# A nanobody against an aromatic, loop-rich face of a family I36 peptidase inhibitor

The target is a peptidase inhibitor family I36 protein from Actinomycetes, and the binder is a 116-residue nanobody. Structures and shifts in binding alike were computed by a prediction model, not measured, so whether any of these designs binds is unknown. Residues are numbered sequentially along each chain shown.

Target sequence: MSWKKRTAGTASVMLLAAGGMMVTAPPAAADGPCPANRVCVYDATSFGGNRIASGSTNSCFFPQDFTFGTIVSYDNNLSVDAKVWHYYADVGVYKVARTLVGGGFSSNIGVPNLGAAYGDLVCMGNARP

Starting nanobody: EVKLVESGGGLVQPGGSLRLSCAASGSTFSFFPMGWYRQTPGKQRDLVADIFSGGSTYYGDSVKGRFTISRDNTKNTVYLQMNSLKPEDTAVYYCYGREINSGRYWGQGTQVTVSS

Predicted starting complex, target first:
């Protein structure tokens, strides 16, 4: 139960160093588990890699505004859905590619290139492009 | 009220150039792409180019390399520099802007005619 909500990217970064080599793991606060009342998207499986976190229930963000790749895993601790919208630039329209349901999570969403294309965005709640 | 106003259209010979401008006015300042569509009679509007607020651009295949879109976010204005114009570029050019929760806004259009 607790691991479902607190998949520890932090624990994953606490590498055991072989003797003689100094390996300092980064602090958990930047890339730790998804905080309460946030939605988090990750660019690796199992809540790993880079993370974008938002506490908004009625706004949007563009993954390409961050150091971030494809949305691969998510943990949504909001009560509202977050929808990932794909921008079809040739016709200038948005369509929902994936809904990240409120209270839900996935260690591997399985959608290629999710959120990674020109103009793609994530909108929480009733916000839309 | 949000308004998009195009200017700079006209008649030009093949190989010539025109520069279109589109100024947005009203209470909104959050257009996250702005850009241009064009339409010939009896056809749907085709995306010519757009530019996101962060400066990333997209061009339709038929204009890539000839047209350049740019944006001044302090004036809420988008520009389309059209070089090496061809008769097939003849169309009404519509400015558009997209805003979160409001969809797309359209200008009234400006005629571009490329003819000998």
């Amino acid at each position: 139960m607790s691991w479902k909500k607190r998949t520890a990217g932090t624990a994953s970064v606490m590498l055991l160093a072989a003797g003689g080599m100094m390996v300092t793991a980064p602090p958990a606060a930047a890339d730790g588990p998804c905080p309460a009342n946030r939605v988090c998207v990750y660019d690796a499986t199992s809540f790993g890699g880079n993370r974008i976190a938002s506490g908004s229930t009625n706004s949007c963000f563009f993954p390409q505004d961050f150091t971030f790749g494809t949305i691969v895993s998510y943990d949504n601790n909001l009560s509202v859905d977050a929808k990932v919208w794909h921008y079809y630039a040739d016709v200038g329209v948005y369509k929902v590619a994936r809904t990240l349901v409120g209270g839900g999570f996935s260690s591997n969403i399985g959608v290629p290139n999710l959120g990674a294309a020109y103009g793609d965005l994530v909108c929480m709640g009733n916000a839309r492009p | 009220e949000v308004k998009l106003v195009e200017s700079g259209g006209g008649l030009v010979q093949p190989g010539g150039s025109l520069r279109l401008s589109c100024a947005a006015s009203g209470s909104t300042f959050s257009f996250f792409p702005m850009g241009w569509y064009r339409q010939t009679p009896g056809k749907q509007r085709d995306l010519v180019a757009d530019i996101f607020s962060g400066g990333s651009t997209y061009y339709g295949d038929s204009v890539k390399g000839r047209f350049t879109i740019s944006r001044d976010n302090t004036k809420n204005t988008v520009y389309l520099q059209m070089n090496s114009l061809k008769p097939e570029d003849t169309a009404v050019y519509y400015c558009y802007g997209r805003e979160i929760n409001s969809g797309r806004y359209w200008g009234q259009g400006t005629q571009v005619t490329v003819s000998s």

The site posed a mixed chemical problem. Target residues F62, Y87, Y94 and Y118 offered aromatic surface, but the tyrosines also carry hydroxyls that need polar partners, and the nearby loops expose backbone. A binder had to cover the rings without stranding those polar groups. In the starting model, F32 in CDR1 lay against F62, Y94 and P129. CDR2 surrounded Y118, with D50 hydrogen bonding to Y87 and Y118. In CDR3, R98 reached the backbone of G92, I100 touched C60, and N101 bonded to the backbone of R128.

## CDR1 and CDR2 across the aromatic patch

Round 1 made F32G/S56E. F32 filled space beside the target's F62, Y94 and P129, while S56 sat against Y118. The predicted outcome for binding was a large decline, and the working design stayed as it was. The variant had no dependable modelled placement, so no new contacts could be read. Glycine has no side chain to replace the lost ring, which may be part of the reason.

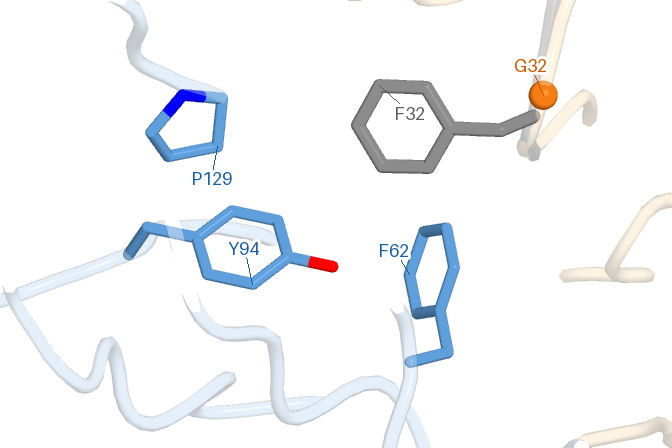
F32G in close-up, laid onto the earlier design's pose, with target residues F62, Y94 and P129; the old side chain is gray, the new one orange and the target blue. The close-ups each come from a single predicted structure, whose polar contacts are dashed; only those that persist from model to model count as bonds in the text.

Round 2 tested I51T/Y58V. I51 only grazed the target's Y118, whereas Y58 rested on A89, D90 and Y118. The pair was predicted to come out far behind the working design, which was kept. Again the computed pose was too uncertain to interpret. Valine is smaller than tyrosine and has no hydroxyl, so it probably covered this surface less well.

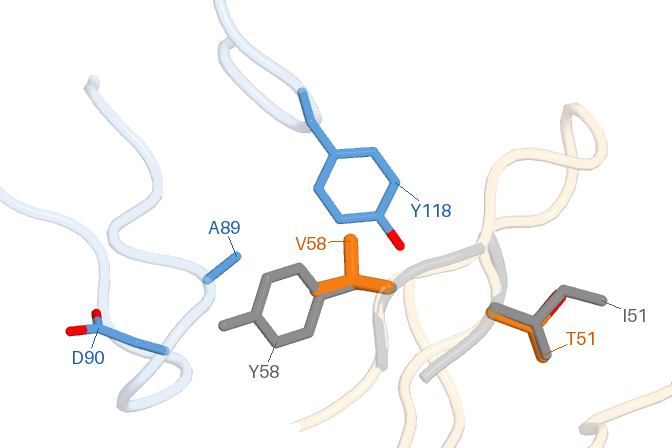
Y58V and I51T, laid onto the earlier design's pose, near target residues A89, D90 and Y118.

## The CDR3 arm

Round 3 combined R98W/E99Q/I100M. R98 hydrogen bonded to the backbone of the target's G92 and lay along Y94 and P129; E99 made slight contact with P129, and I100 touched C60. Once the three mutations were in, the modelled interaction was severely undermined, and the working design did not change. No trustworthy contacts emerged. Tryptophan lacks arginine's positive charge and may have been a poor substitute at the G92 backbone, though three changes came together.

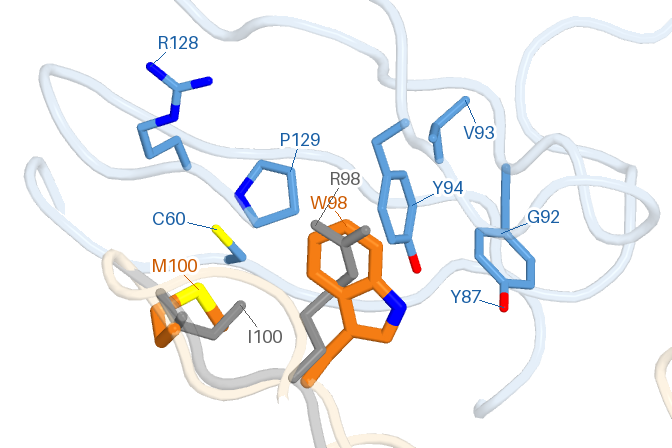
R98W and I100M with target residues C60, Y87, G92, V93, Y94, R128 and P129.

## CDR1 beside Y87

Round 4 made F29S/P33L, both in CDR1. Neither F29 nor P33 had a steady contact with the target. In the computed complex, the variant bound more favorably than the working design, a plain gain, and both mutations were carried forward. S29 still touched nothing, while L33 now rested against the target's Y87. The larger, flexible hydrophobic side chain probably helped, but the two mutations were never separated.

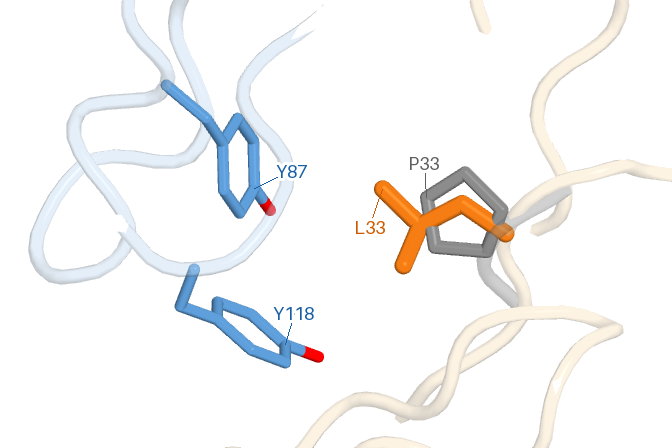
P33L in close-up with target residues Y87 and Y118.

## CDR2 around Y118, with CDR3 alongside

Round 5 brought in F52Q/S56Y/Y96F. F52 lay against the target's F62, Y87, Y118 and G119; S56 touched Y118, and Y96 brushed Y87. The predicted direction for binding was upward, again plainly, and all three mutations joined the working design. Q52 kept F62 and Y118 and hydrogen bonded to the backbone of G119. Y56 covered Q64 as well as Y118, while F96 made no steady contact. Elsewhere, F32 gained L121 and the backbone of I51 bonded to Y118, but the backbone bond from Y58 to Y118 was lost. Tyrosine's greater reach at 56 was a likely contributor, not an isolated cause.

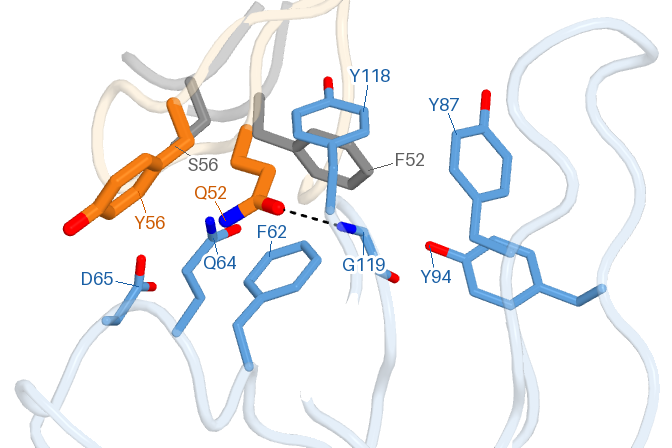
F52Q and S56Y with target residues F62, Q64, D65, Y87, Y94, Y118 and G119.

Round 6 changed Y56T/I100Y. Y56 covered the target's Q64 and Y118, and I100 by now sat against C60, A127 and R128. The predicted change in binding was a steep decline, so the mutations were dropped. T56 kept both neighbors and even added a hydrogen bond to D65. Y100 kept C60 and met L121 but gave up A127 and R128. L33 also gained Y118, and L47 gained A89. With contacts both won and lost, the model does not clearly explain so large a drop.

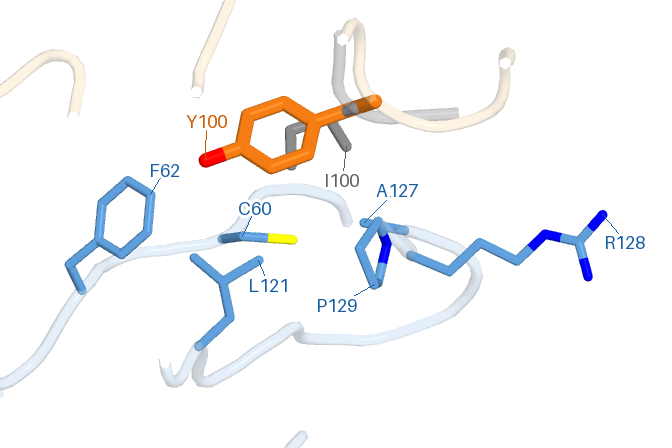
I100Y with target residues C60, F62, L121, A127, R128 and P129.

Round 7 tested Q52F/S53R/F96Y, restoring the starting residues at 52 and 96. Q52 touched F62 and Y118 and bonded to the backbone of G119; S53 grazed F62, and F96 had no steady contact. The trio was predicted to come out about level with the working design, which was retained. F52 met Y87, Y118 and G119, R53 found no steady contact, and Y96 brushed Y87. Y58 gained Y87 and a side-chain bond to the backbone of Y118, while F32 lost L121 and D50 lost its bonds to Y118. These gains and losses may have offset one another. Because Y56 was still present, the result also hints that it mattered more to round 5 than Q52 or F96, though S53R clouds that reading.

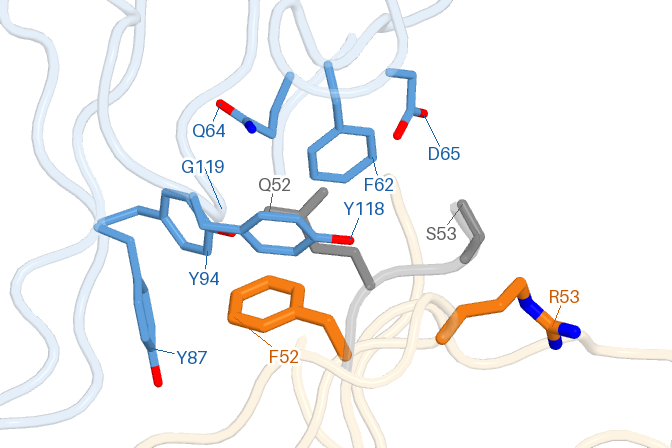
Q52F and S53R with target residues F62, Q64, D65, Y87, Y94, Y118 and G119.

## The CDR2 tip and its neighbors

Round 8 made S53R/G54Y/E99D. All three original residues sat at the margin: S53 near the target's F62, G54 near D65 and E99 near P129. Once they were changed, the interaction was predicted to be badly undermined, and the working design stood. No reliable pose remained to show why. Tyrosine is far bulkier than glycine and may not have fitted at the tip.

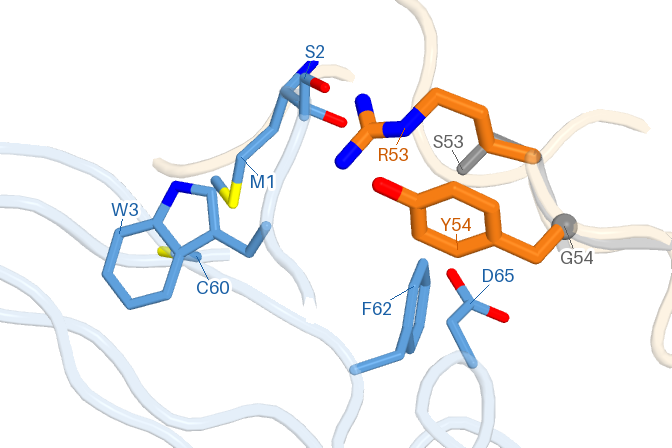
G54Y and S53R, laid onto the earlier design's pose, near target residues M1, S2, W3, C60, F62 and D65.

Round 9 tried S53K/Y58R/E99D. S53 and E99 had only slight contacts, with F62 and P129, while Y58 lay on the target's A89 and Y118. In the modelled complex, the variant bound far less favorably than the working design, which was left unchanged. Its placement could not be trusted. Arginine exchanges an aromatic ring for a charged chain, probably a poor trade beside A89 and Y118.

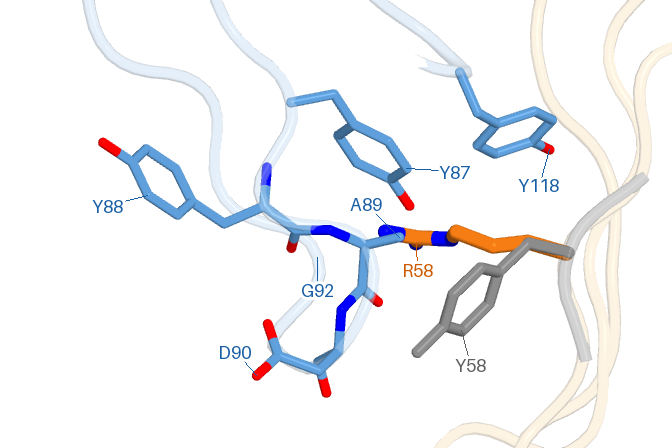
Y58R, laid onto the earlier design's pose, near target residues Y87, Y88, A89, D90, G92 and Y118.

Round 10 combined D50F/Q52F/Y56S. D50 hydrogen bonded to the target's Y87 and Y118, with its backbone also bonding to Y118; Q52 held F62, Y118 and the G119 backbone, and Y56 covered Q64 and Y118. The predicted direction was sharply downward, and nothing was carried forward. The model gave no firm interface. Phenylalanine cannot replace aspartate's side-chain hydrogen bonds, a plausible part of the loss.

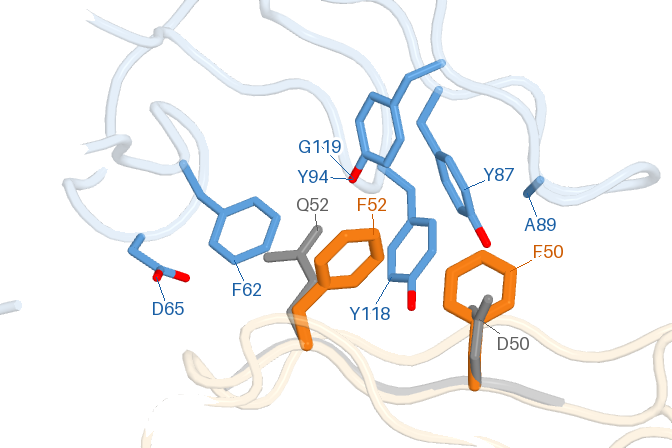
Q52F and D50F, laid onto the earlier design's pose, near target residues F62, D65, Y87, A89, Y94, Y118 and G119.

## D50 and the tyrosine pair

Round 11 made D50E/S53P. D50 served the target's Y87 and Y118 as before, and S53 grazed F62. The predicted outcome was a decline, plain but not among the largest, and the working design was kept. E50 still bonded to Y87 but lost Y118, and the I51 backbone bond to Y118 went too. P53 did gain contact with F62 and G119. Glutamate keeps the charge but is longer, which may have disturbed the link to Y118.

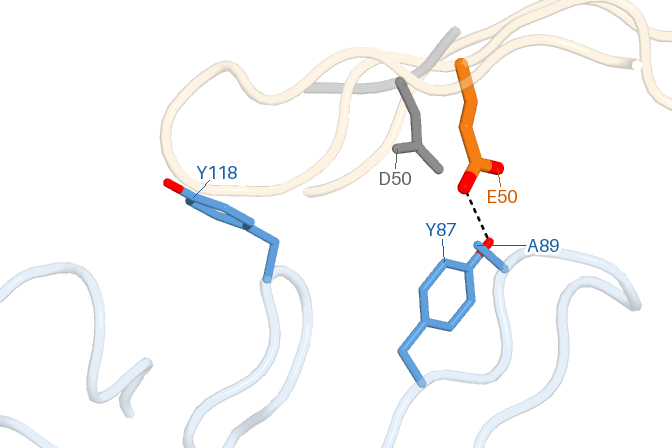
D50E with target residues Y87, A89 and Y118.

Round 12 tested D50N/Y56L/Y58F. The original residues bonded to Y87 and Y118, covered Q64 and Y118, and rested on A89 and Y118, respectively. Together the mutations were predicted to fall far behind the working design, which remained in place. No clear pose survived. The changes removed one negative charge and two hydroxyls, and this loss of polar character may have hurt.

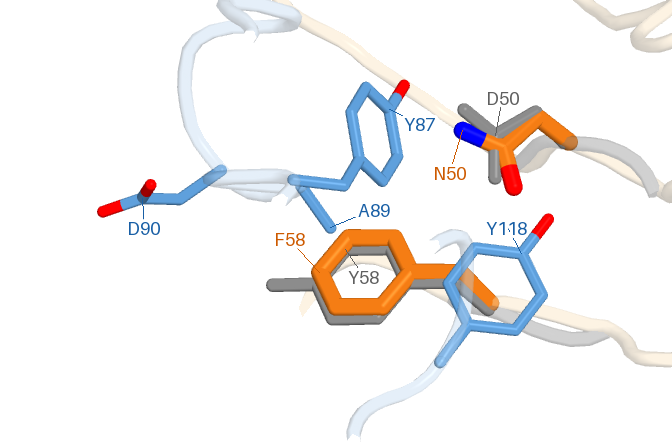
Y58F and D50N, laid onto the earlier design's pose, near target residues Y87, A89, D90 and Y118.

Round 13 changed F32I/D50L/T57M. F32 touched the target's F62, Y94, L121 and P129, D50 bonded to Y87 and Y118, and T57 just met Y118. With these in place, the predicted interaction was heavily undermined, and all three were set aside. The contacts could not be resolved. Leucine cannot make D50's side-chain hydrogen bonds, though the loss of the F32 ring may also have counted.

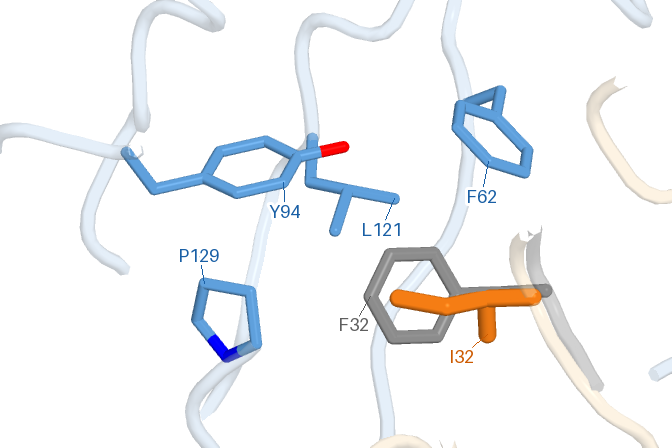
F32I, laid onto the earlier design's pose, near target residues F62, Y94, L121 and P129.

## Charge and size around the interface

Round 14 made S53M/Y56D/I100E. S53 grazed F62, Y56 covered Q64 and Y118, and I100 lay against C60, A127 and R128. In the computed complex, the variant bound much less favorably than the working design, which did not move. No usable interface was predicted. Aspartate at 56 would bring negative charge near the target's acidic D65, a possible source of repulsion.

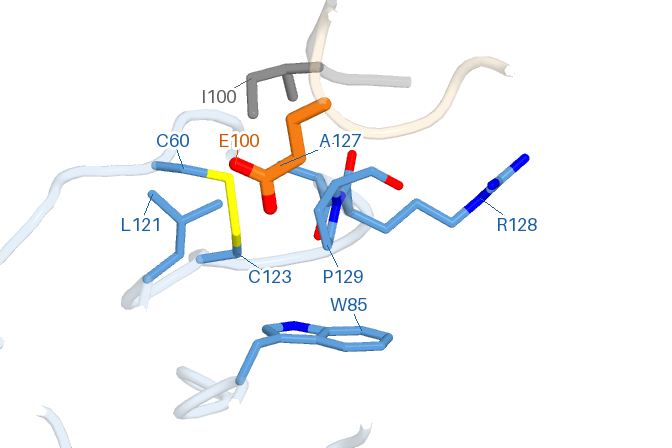
I100E, laid onto the earlier design's pose, near target residues C60, W85, L121, C123, A127, R128 and P129.

Round 15 tried Q52I/Y58S/E99M. Q52 held F62, Y118 and the G119 backbone, Y58 covered A89 and Y118, and E99 brushed P129. The predicted direction was downward, by a plain margin, and the working design was retained. I52 kept F62 and Y118 but lost the bond to G119; S58 kept only Y118, and M99 still brushed P129. L47 picked up A89. Serine's small size probably left A89 less well covered by position 58.

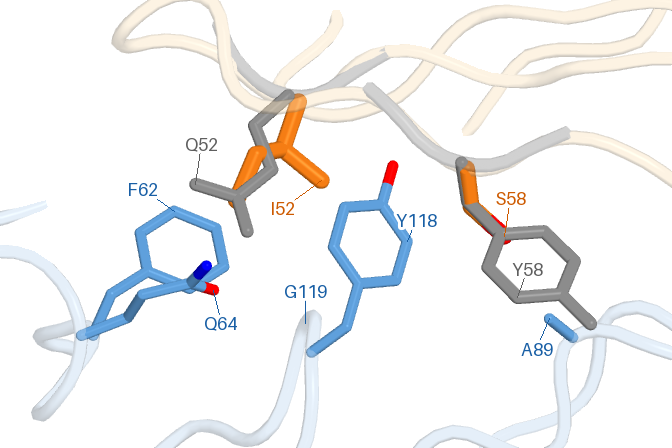
Q52I and Y58S, with the old binder laid onto the new pose, near target residues F62, Q64, A89, Y118 and G119.

Round 16 combined D50L/Y56S/Y58W. D50 bonded to the target's Y87 and Y118, Y56 covered Q64 and Y118, and Y58 rested on A89 and Y118. The predicted outcome was a large decline, and the working design was unchanged. The pose was too unsure to read. Losing D50's polar side chain again offers a plausible reason, but the contacts cannot confirm it.

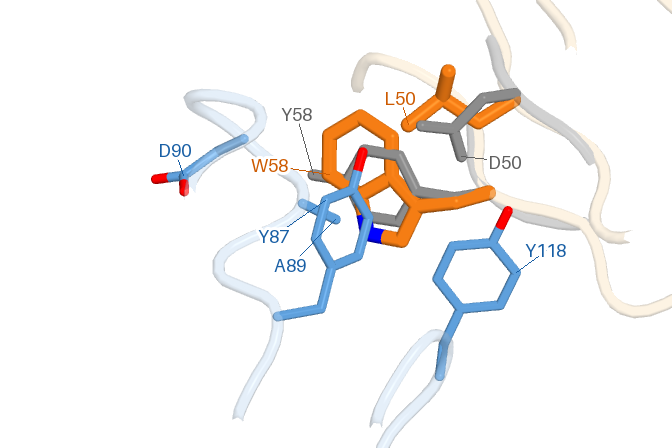
Y58W and D50L, laid onto the earlier design's pose, near target residues Y87, A89, D90 and Y118.

Round 17 made R98F/E99D. R98 bonded to the backbone of the target's G92 and lay along Y94, while E99 grazed P129. The pair was predicted to come out far behind the working design, and neither mutation was kept. No solid placement was found. Phenylalanine could still offer a ring to Y94 but cannot form arginine's side-chain hydrogen bond to G92, a likely weakness.

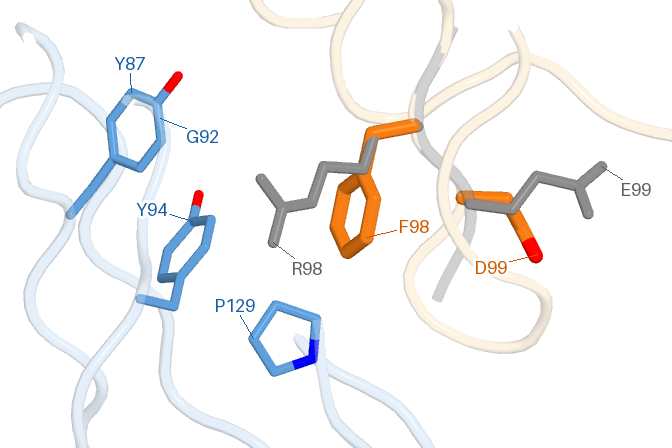
R98F and E99D, laid onto the earlier design's pose, near target residues Y87, G92, Y94 and P129.

## The resulting interface

The best design was the one reached in round 5, carrying F29S/P33L/F52Q/S56Y/Y96F. Its binding was predicted to be far better than the start's, with moderate confidence in the modelled interface.

Final nanobody: EVKLVESGGGLVQPGGSLRLSCAASGSTSSFFLMGWYRQTPGKQRDLVADIQSGGYTYYGDSVKGRFTISRDNTKNTVYLQMNSLKPEDTAVYYCFGREINSGRYWGQGTQVTVSS

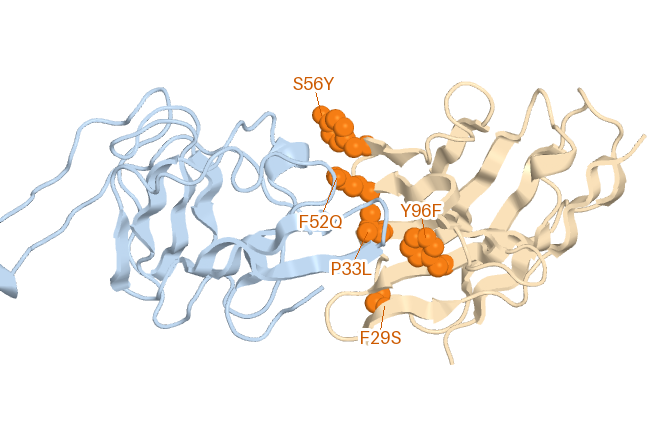
The whole final complex, with the target in pale blue, the binder in pale orange and the side chains that differ from the start as orange spheres.

## What this target wants from a binder

The predictions favor an interface that covers the target's aromatic patch while answering its polar groups. At binder position 50, they favor aspartate: glutamate, asparagine, leucine and phenylalanine all appeared in variants that fell behind, though always with other changes. Beside it, tyrosines at 56 and 58 look best for covering Y118 and its neighbors. Small, acidic or aliphatic replacements at 56 all came in losing combinations, and at 58 even phenylalanine and tryptophan did.

An aromatic at 32 suits the pocket formed by F62, Y94, L121 and P129, and leucine at 33 adds useful contact with Y87. In CDR3, arginine at 98 appears suited to the G92 backbone and Y94, and isoleucine at 100 to C60, A127 and R128. N101, which bonded to the R128 backbone, was never varied and is best left alone.

Position 52 looks more tolerant, since glutamine and phenylalanine came out level in one mixed comparison. The predictions give no encouragement for bulk at 54 or for changes at 53 and 99, though none of these was tested alone. Single mutations at 50, 56, 58 and 98 would do most to untangle what the combinations left joined.